The binder covers a surface of N-acetylmuramoyl-L-alanine amidase from Streptomyces that combines the side chains of several strands with two stretches of loop, one near the start of the chain and one farther along. The target sequence may represent a single domain of the enzyme. Nothing here rests on binding measurements: every structure and outcome is predicted.

Target: MNASRLRRTIGIGIAAMLSLSALAAPSSAREQDDHYSILRQSGGNPNIRLWMNDTRYLIHADVTGNPNGRYKEVQLFEGYCYGGGGRGVLTRAAVPAGQGAVVPYGITPRSRCEYTARVTEHNNNNLWLSGWWTAPY

Starting binder: MELAKLIKELLKEKLKNDKNVKFYGNSVSFKFPDGSSLAAFFFKHKKDGPEHVSIRDQDGFKPKKSYVVENENDAKDAADKVVEQYEKEKKEKQ

Backbone model:
């Protein structure tokens, strides 16, 4: 048996043992320890927030409540990019009476595009914003 | 989101006698006697990525716990973890 075959056998054994150990680990929901920051927020109650998962470079929108209970949506909105039009509403969620909501998924911001978290009431012109954030170049 | 639906169904069974627990499309709310609230929010980081559940104070921003849920076993475990956090805080606020 030559040295190269022995090295491959040992290497395969070690890799297989590590792979088997990973497969044998108890099945559980993995905890995530991502870093988050608030990019913009309206303040008050309810608070409308545009926030980033800094670990994944994804922006999200949420709102902390709906005290009047009227039908509302929270939306992640892309405004102008380099002075041109953006994509508008990228993701949205209904806001239940008395409870906050978060949009169902985040978005990778495009460089030099403006973003806001906004809340709309469906049957009127009421609109609230977190404020506008421009993604860096 | 299929796994969030499974988690909510498991929570409904585990907490069926608890009037302080309310279920919504993307969340579950837990009220405490002192007027404070805990929430579990269901979402994805990316549209085509795995489902997540985050446990946070209703008015808070940073999650107390956040879990990725990739299969039914993860969903069962996440439901247990949500219950554990709720019961811990309920006991602390007696």
């Amino acid at each position: 048996m030559n040295a190269s075959r022995l090295r491959r056998t040992i290497g395969i054994g070690i890799a297989a043992m590590l792979s088997l150990s990973a497969l044998a680990a108890p099945s559980s929901a993995r905890e995530q320890d991502d870093h988050y920051s608030i990019l913009r927020q309206s303040g008050g109650n309810p608070n409308i927030r545009l926030w980033m998962n800094d670990t994944r470079y994804l922006i999200h929108a949420d709102v902390t409540g709906n005290p009047n209970g009227r039908y509302k949506e929270v939306q992640l909105f892309e405004g102008y990019c380099y002075g041109g039009g953006g994509r508008g509403v990228l993701t949205r969620a209904a806001v239940p009476a008395g409870q906050g909501a978060v949009v169902p998924y985040g978005i990778t911001p495009r460089s030099r595009c403006e973003y806001t978290a906004r809340v709309t009431e469906h049957n009127n012109n009421n609109l609230w914003l977190s404020g506008w954030w421009t993604a860096p170049y | 989101m299929e796994l969030a639906k499974l988690i909510k169904e498991l929570l409904k069974e585990k907490l069926k006698n608890d009037k302080n627990v309310k279920f919504y499309g993307n969340s579950v709310s837990f009220k405490f006697p002192d007027g404070s609230s805990l929430a579990a929010f269901f979402f994805k980081h990316k549209k085509d990525g795995p489902e997540h559940v985050s446990i946070r104070d209703q008015d808070g921003f940073k999650p107390k716990k956040s879990y990725v849920v990739e299969n039914e076993n993860d969903a069962k475990d996440a439901a247990d973890k949500v219950v554990e956090q709720y019961e811990k805080e309920k006991k602390e606020k007696q």

The target's strands present Y36, I38, R49, W51, H60 and D62. Its early loop runs from S27 to D34, and the later one from P96 to G106. The binder, 94 residues long, meets them with strands, loops and its second helix. Each round alters the template, meaning the best design so far, and is judged against it. All substitutions are in the binder.

## Round 1: H45→L

Binder H45, in a loop, hydrogen-bonds to target N53, rests against target R56 and pairs its backbone with target G106. With H45→L, predicted affinity rises, and this design becomes the template. Leucine gives up the N53 bond but keeps the other contacts, and binder F43 gains contact with target V102. A nonpolar side chain against the arginine's hydrocarbon stem may be worth more than the lost bond.

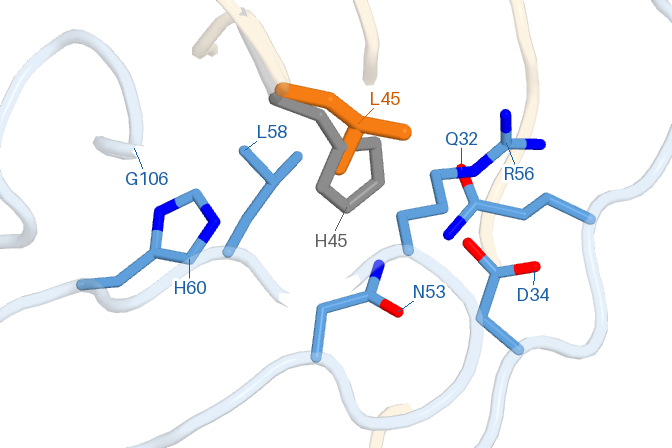
H45→L near target N53, R56 and G106, with the old side chain in gray, the new one in orange and target residues in blue. Dashes in these pictures mark polar contacts in a single prediction; the text goes by what most predictions agree on, which may be fewer bonds.

## Round 2: N26→L and F41→T

Loop residue N26 only grazes target A93, while F41, on the binder's third strand, lies against target V102. The pair N26→L and F41→T is inferior by the score. L26 brushes target A93, V102 and P104, and T41 hardly reaches V102. Binder F43 loses target H60 and V102, and binder R56 loses its salt bridge to target D62. Removing the ring may loosen the surrounding interface, though neither substitution is isolated.

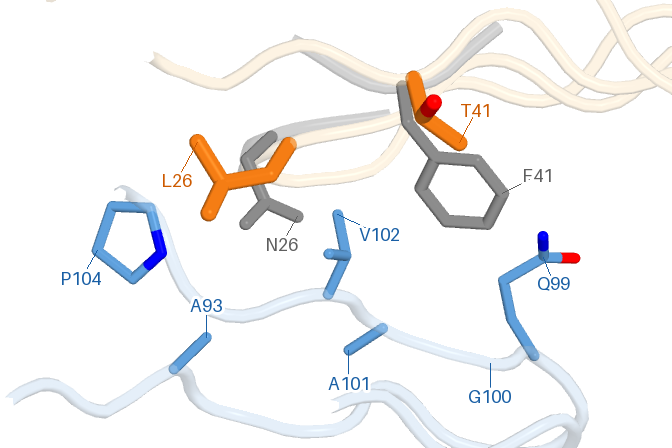
F41→T and N26→L with target A93, V102, P104 and nearby residues.

## Round 3: G60→M

Binder G60 sits in a loop and hydrogen-bonds through its backbone to target R49. The G60→M variant is expected to be a weaker binder. The bond disappears, leaving methionine in only faint contact with R49. Glycine allows backbone angles that other residues resist, and the loop probably needs that freedom to present its backbone to the arginine.

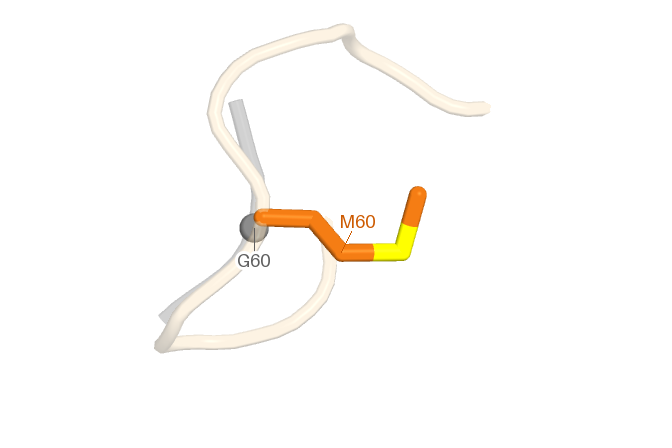
Close-up of G60→M, with no target residue near enough to be drawn.

## Round 4: F43→I and A78→E

F43, on the third strand, contacts target H60, V102 and P104, and A78, in the second helix, skims target A29. Predicted affinity falls steeply with F43→I and A78→E together. Isoleucine retains only P104, and glutamate finds no lasting partner. The binder moves on the target, losing the bond from its G60 to target R49 and the salt bridge from its K65 to target E31. A shorter side chain at 43 and a new charge at 78 could each contribute.

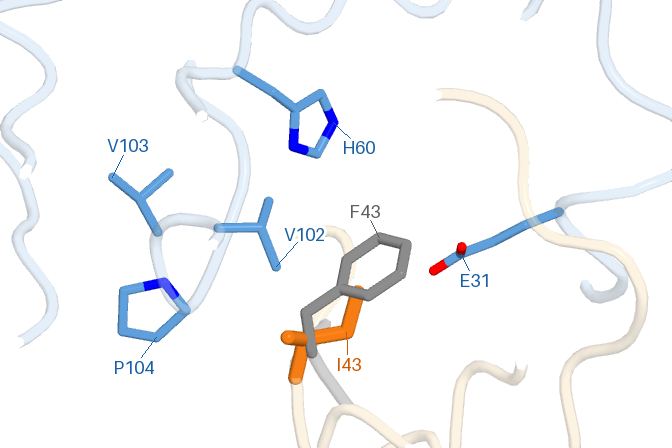
F43→I with target H60, V102 and P104.

## Round 5: K44→F

K44, also on the third strand, forms a backbone hydrogen bond with target P104. By the score, K44→F is inferior. The backbone bond survives and the new ring settles against target Y105, so the contacts do not explain the decline.

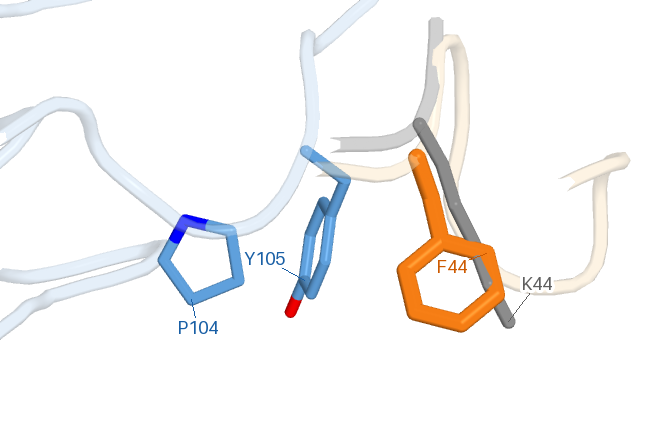
K44→F beside target P104 and Y105.

## Round 6: N26→S

N26→S replaces the loop asparagine that lightly touches target A93. Predicted affinity is essentially unchanged, and the template stays. Serine makes an equally marginal contact, now with target V102. The asparagine seems to offer little that another small polar residue cannot, which hints that F41→T mattered in round 2, although leucine at 26 remains untested alone.

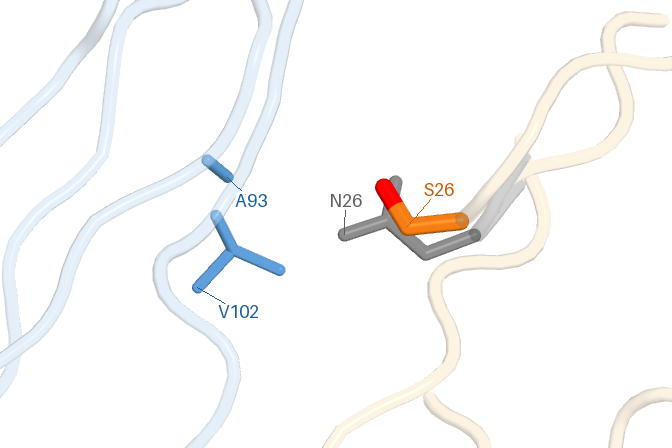
N26→S with target A93 and V102.

## Round 7: E70→G

In the template, binder loop residue E70 just reaches target R30. E70→G yields what is expected to be a weaker binder. Glycine has no persistent contact with the target. So slight a lost contact is a thin explanation, and added flexibility in the binder's loop may also play a part.

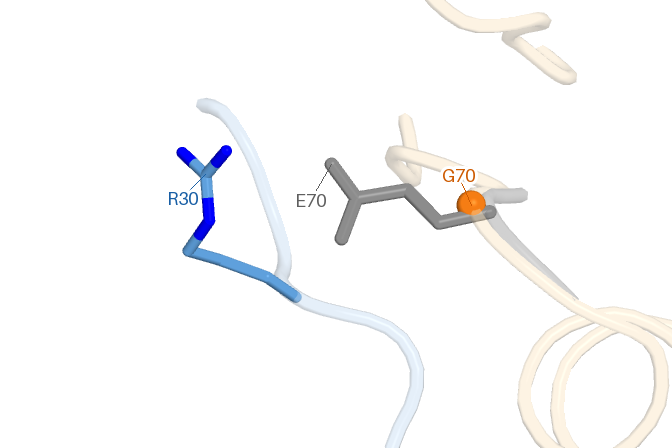
E70→G near target R30.

## Round 8: A78→M

A78→M lengthens the helix residue that skims target A29. The result is inferior by the score. Methionine makes fuller contact with A29 and binder Y67 gains target R30, but the salt bridge between binder K65 and target E31 breaks. That bridge also broke with glutamate here in round 4, suggesting that a long side chain at 78 disturbs how the target's early loop lies against the binder.

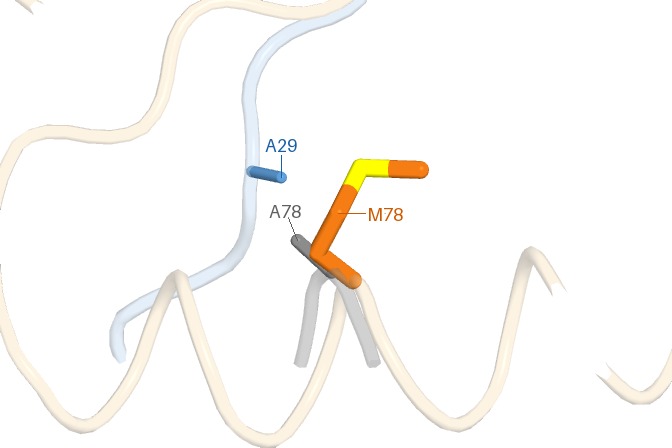
A78→M beside target A29.

## Round 9: E70→Y

E70→Y puts an aromatic ring in place of the glutamate at the fringe of target R30. The score is about level, so the template is kept. Tyrosine touches R30 just as lightly. Binder D59 gains a backbone hydrogen bond to target R49, while binder V68 loses its side-chain contact with R30. Since tyrosine is tolerated and glycine is not, having a side chain at 70 seems more important than having a negative charge.

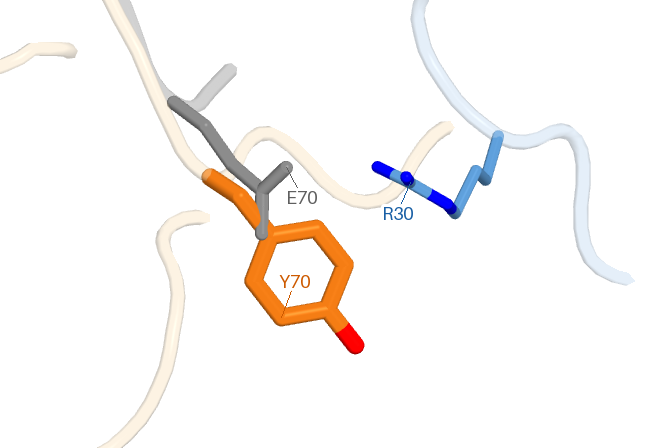
E70→Y near target R30.

## Round 10: N26→E and K47→L

N26 grazes target A93, and K47, in another binder loop, leans on target Y105. When N26→E and K47→L are combined, predicted affinity falls. E26 has no regular target contact, and L47 still leans on Y105. Extra hydrophobicity beside the tyrosine brings no net benefit in this pair, but the contacts do not reveal which substitution is responsible.

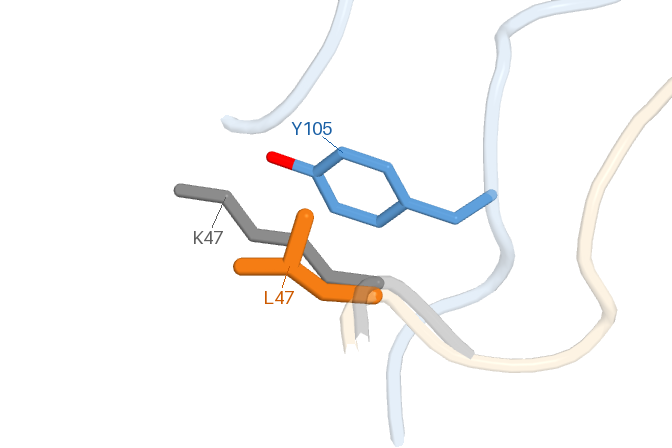
K47→L beside target Y105, with the old binder superimposed on the new pose.

## Round 11: F41→V and K65→N

F41 rests on target V102, and K65, on the fifth strand, forms a salt bridge with target E31. The design carrying F41→V and K65→N is expected to be a much weaker binder. Valine still meets V102, but the shorter, neutral asparagine scarcely reaches E31. Binder F43 loses target V102, and the backbone bond to target R49 passes from binder G60 to D59. The lost charge pair and the smaller side chain may both cost something. F43 also lost V102 in round 2, so F41 may help position it.

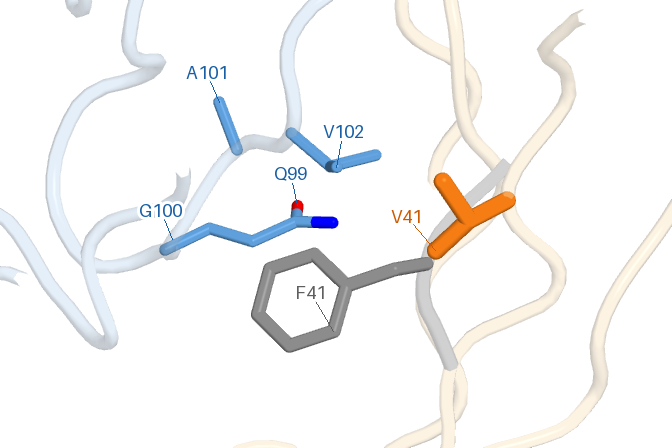
F41→V with target Q99, G100, A101 and V102.

## Round 12: R56→L

Binder R56, on the fourth strand, forms a salt bridge with target D62 while lying close to the like-charged target R49. R56→L is far inferior by the score. Leucine makes no sustained contact with the target, and binder F43 again loses target V102. The bridge to D62 apparently outweighs any repulsion from R49, and this single substitution gives clear evidence for keeping the arginine.

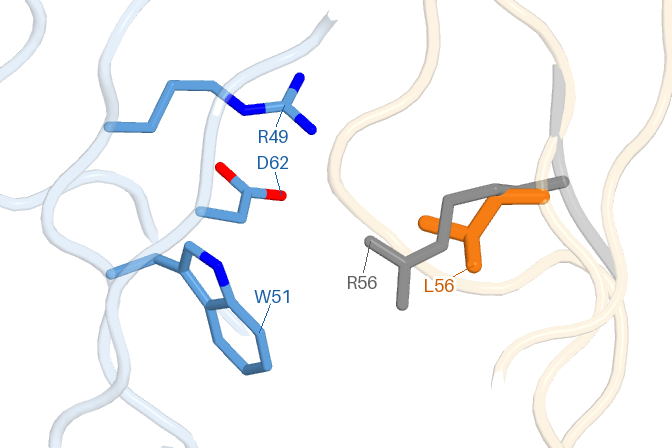
Binder R56→L with target R49, W51 and D62.

## Round 13: D59→E and V68→A

Loop residue D59 lightly contacts target R49 and T64. V68, on the fifth strand, pairs its backbone with target R30 and sets its side chain against target R30 and Q32. Predicted affinity drops with D59→E and V68→A. Glutamate keeps the same faint contacts, whereas alanine retains only the backbone bond. The loss of valine's bulk, and perhaps its preference for strands, is the likelier cause, though it is not tested separately.

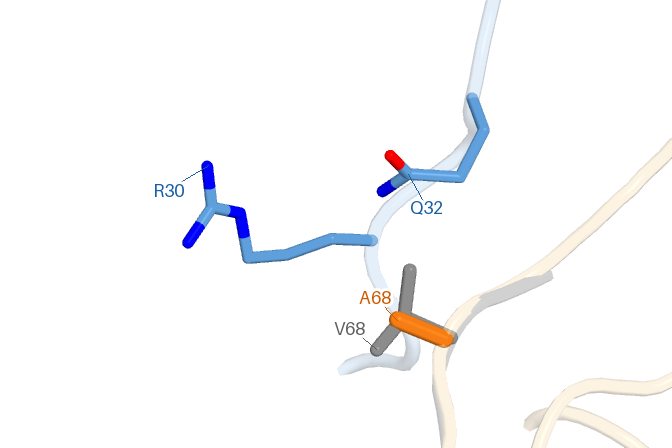
V68→A with target R30 and Q32.

## Round 14: K46→R

Binder K46 lies in a loop against target L58. K46→R is expected to bind about as well as the template and is not carried forward. Arginine keeps the L58 contact and adds a hydrogen bond to target T108. Both residues offer a hydrocarbon stem to the leucine, and the extra bond may do little more than replace one with water.

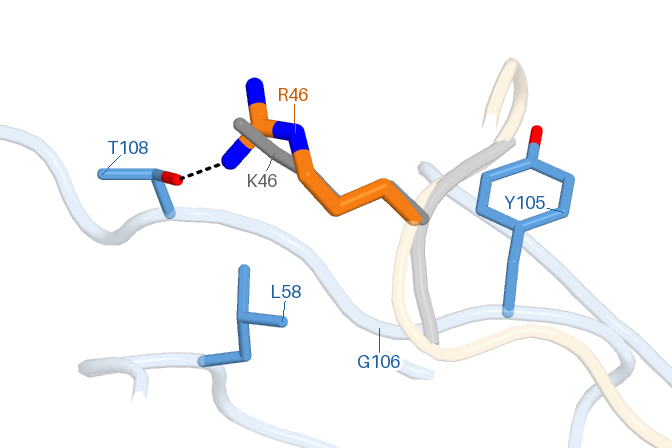
K46→R with target L58, Y105, G106 and T108.

## Round 15: K46→E and F61→P

K46 touches target L58, while loop residue F61 nestles among target Y36, S37, I38, R49 and W51. Together, K46→E and F61→P give a design that is inferior by the score. E46 still touches L58, but P61 keeps only a trace of contact with R49. Emptying the phenylalanine's largely hydrophobic site is the probable cause, although the charge reversal at 46 cannot be excluded.

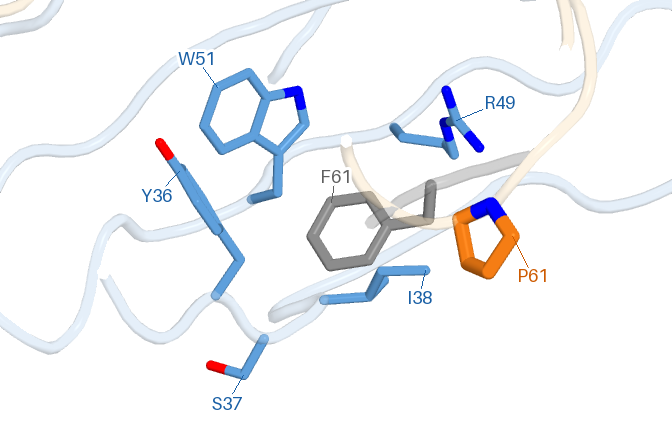
F61→P with target Y36, S37, I38, R49 and W51.

## Round 16: K47→E

K47→E reverses the charge of the loop residue resting on target Y105. The variant is expected to be a stronger binder and takes over as the template, with L45 retained. Glutamate stays against Y105 and adds a hydrogen bond to it. A carboxylate is a good acceptor for a tyrosine hydroxyl, which may explain the gain; the leucine of round 10 could offer no such bond.

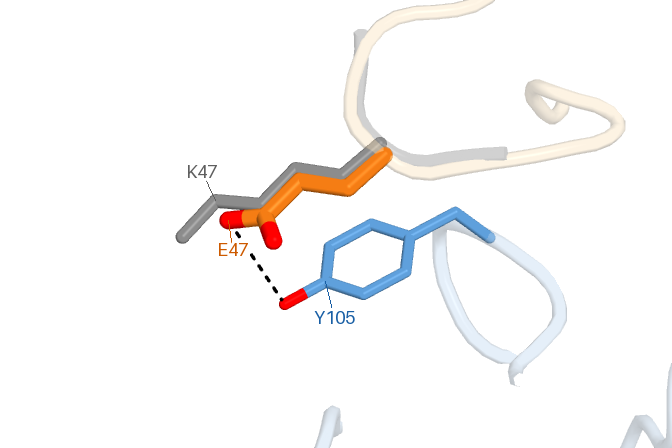
K47→E beside target Y105.

## Round 17: G60→Y

G60→Y places a large ring on the loop residue whose backbone bonds to target R49. Predicted affinity falls sharply. Tyrosine brushes target R49, D62, T64 and Q99, but the backbone bond is gone. Binder F43 loses target W51, and binder Q58 loses a hydrogen bond to target Q99. As with methionine, a bulky side chain probably distorts the loop, here with wider consequences.

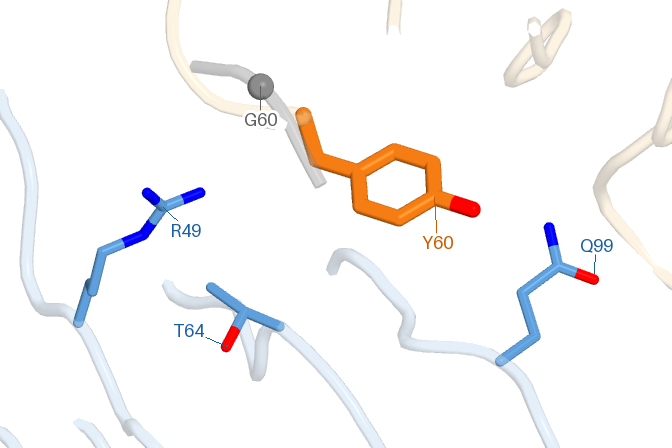
G60→Y with target R49, T64 and Q99, the old binder overlaid on the new pose.

## Round 18: H52→Q and D74→N

H52, on the fourth strand, hydrogen-bonds to target Q32 in the current template, and D74, in the second helix, sits against target A29. H52→Q with D74→N is superior by the score, and both are kept. Glutamine preserves the Q32 bond. Asparagine keeps A29 and adds hydrogen bonds to the backbone of target S27 and S28, while binder K44 gains contact with target Y105. An amide can donate to backbone carbonyls as a carboxylate cannot, a plausible source of the gain, but the two substitutions share the credit.

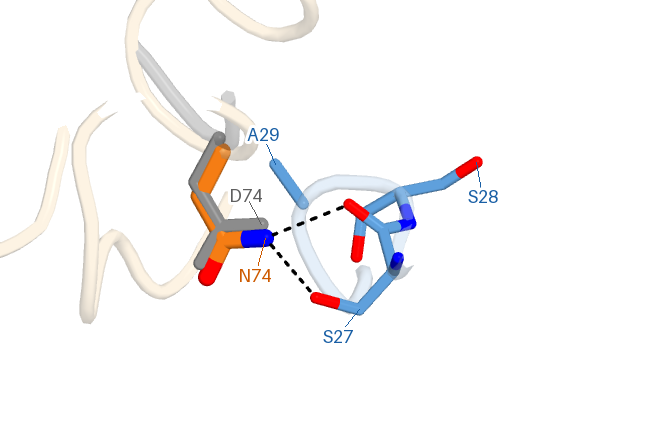
D74→N with target S27, S28 and A29.

## The resulting design

The best design overall carries H45→L, K47→E, H52→Q and D74→N. It is far superior to the starting binder by the score, and its interface is predicted with confidence.

Final binder: MELAKLIKELLKEKLKNDKNVKFYGNSVSFKFPDGSSLAAFFFKLKEDGPEQVSIRDQDGFKPKKSYVVENENNAKDAADKVVEQYEKEKKEKQ

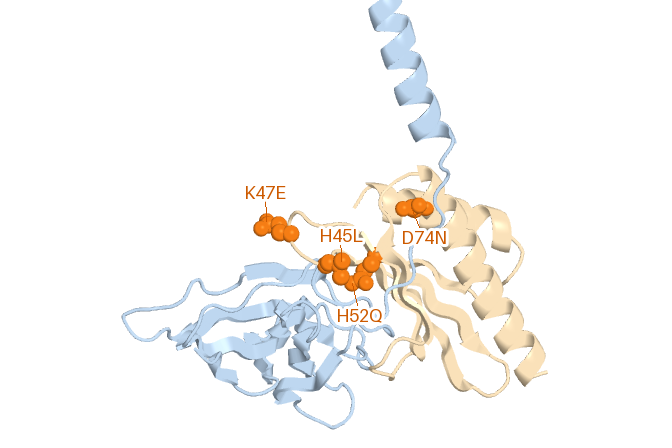
The whole final complex, with the target in pale blue, the binder in pale orange and side chains that differ from the start as orange spheres.

## What the target asks of a binder

On the target's strands, the predictions favor an arginine at binder position 56 to pair with target D62, and a glycine at 60 whose backbone can bond to target R49. They also favor keeping the binder's phenylalanines: F61 among target Y36, I38 and W51, F43 across target H60, V102 and P104, and F41 on target V102. The evidence for these rings comes from paired substitutions and is less direct.

Along the target's later loop, the favored binder keeps its backbone bonds to target P104 and G106, with lysine over phenylalanine at 44, leucine at 45 and glutamate at 47 facing target Y105. Along the early loop, paired substitutions support lysine at 65 for target E31, valine at 68 against target R30, and amides at 52 and 74. Binder positions 26, 46 and 70 tolerate serine, arginine and tyrosine, respectively.

The predictions argue against bulk at 60 or 78, glycine at 70, trading the charge at 56 for a hydrophobic side chain, and shrinking the aromatic residues. Added contact alone is a poor guide, since the larger residues at 44 and 78 both touch more of the target yet lower predicted affinity.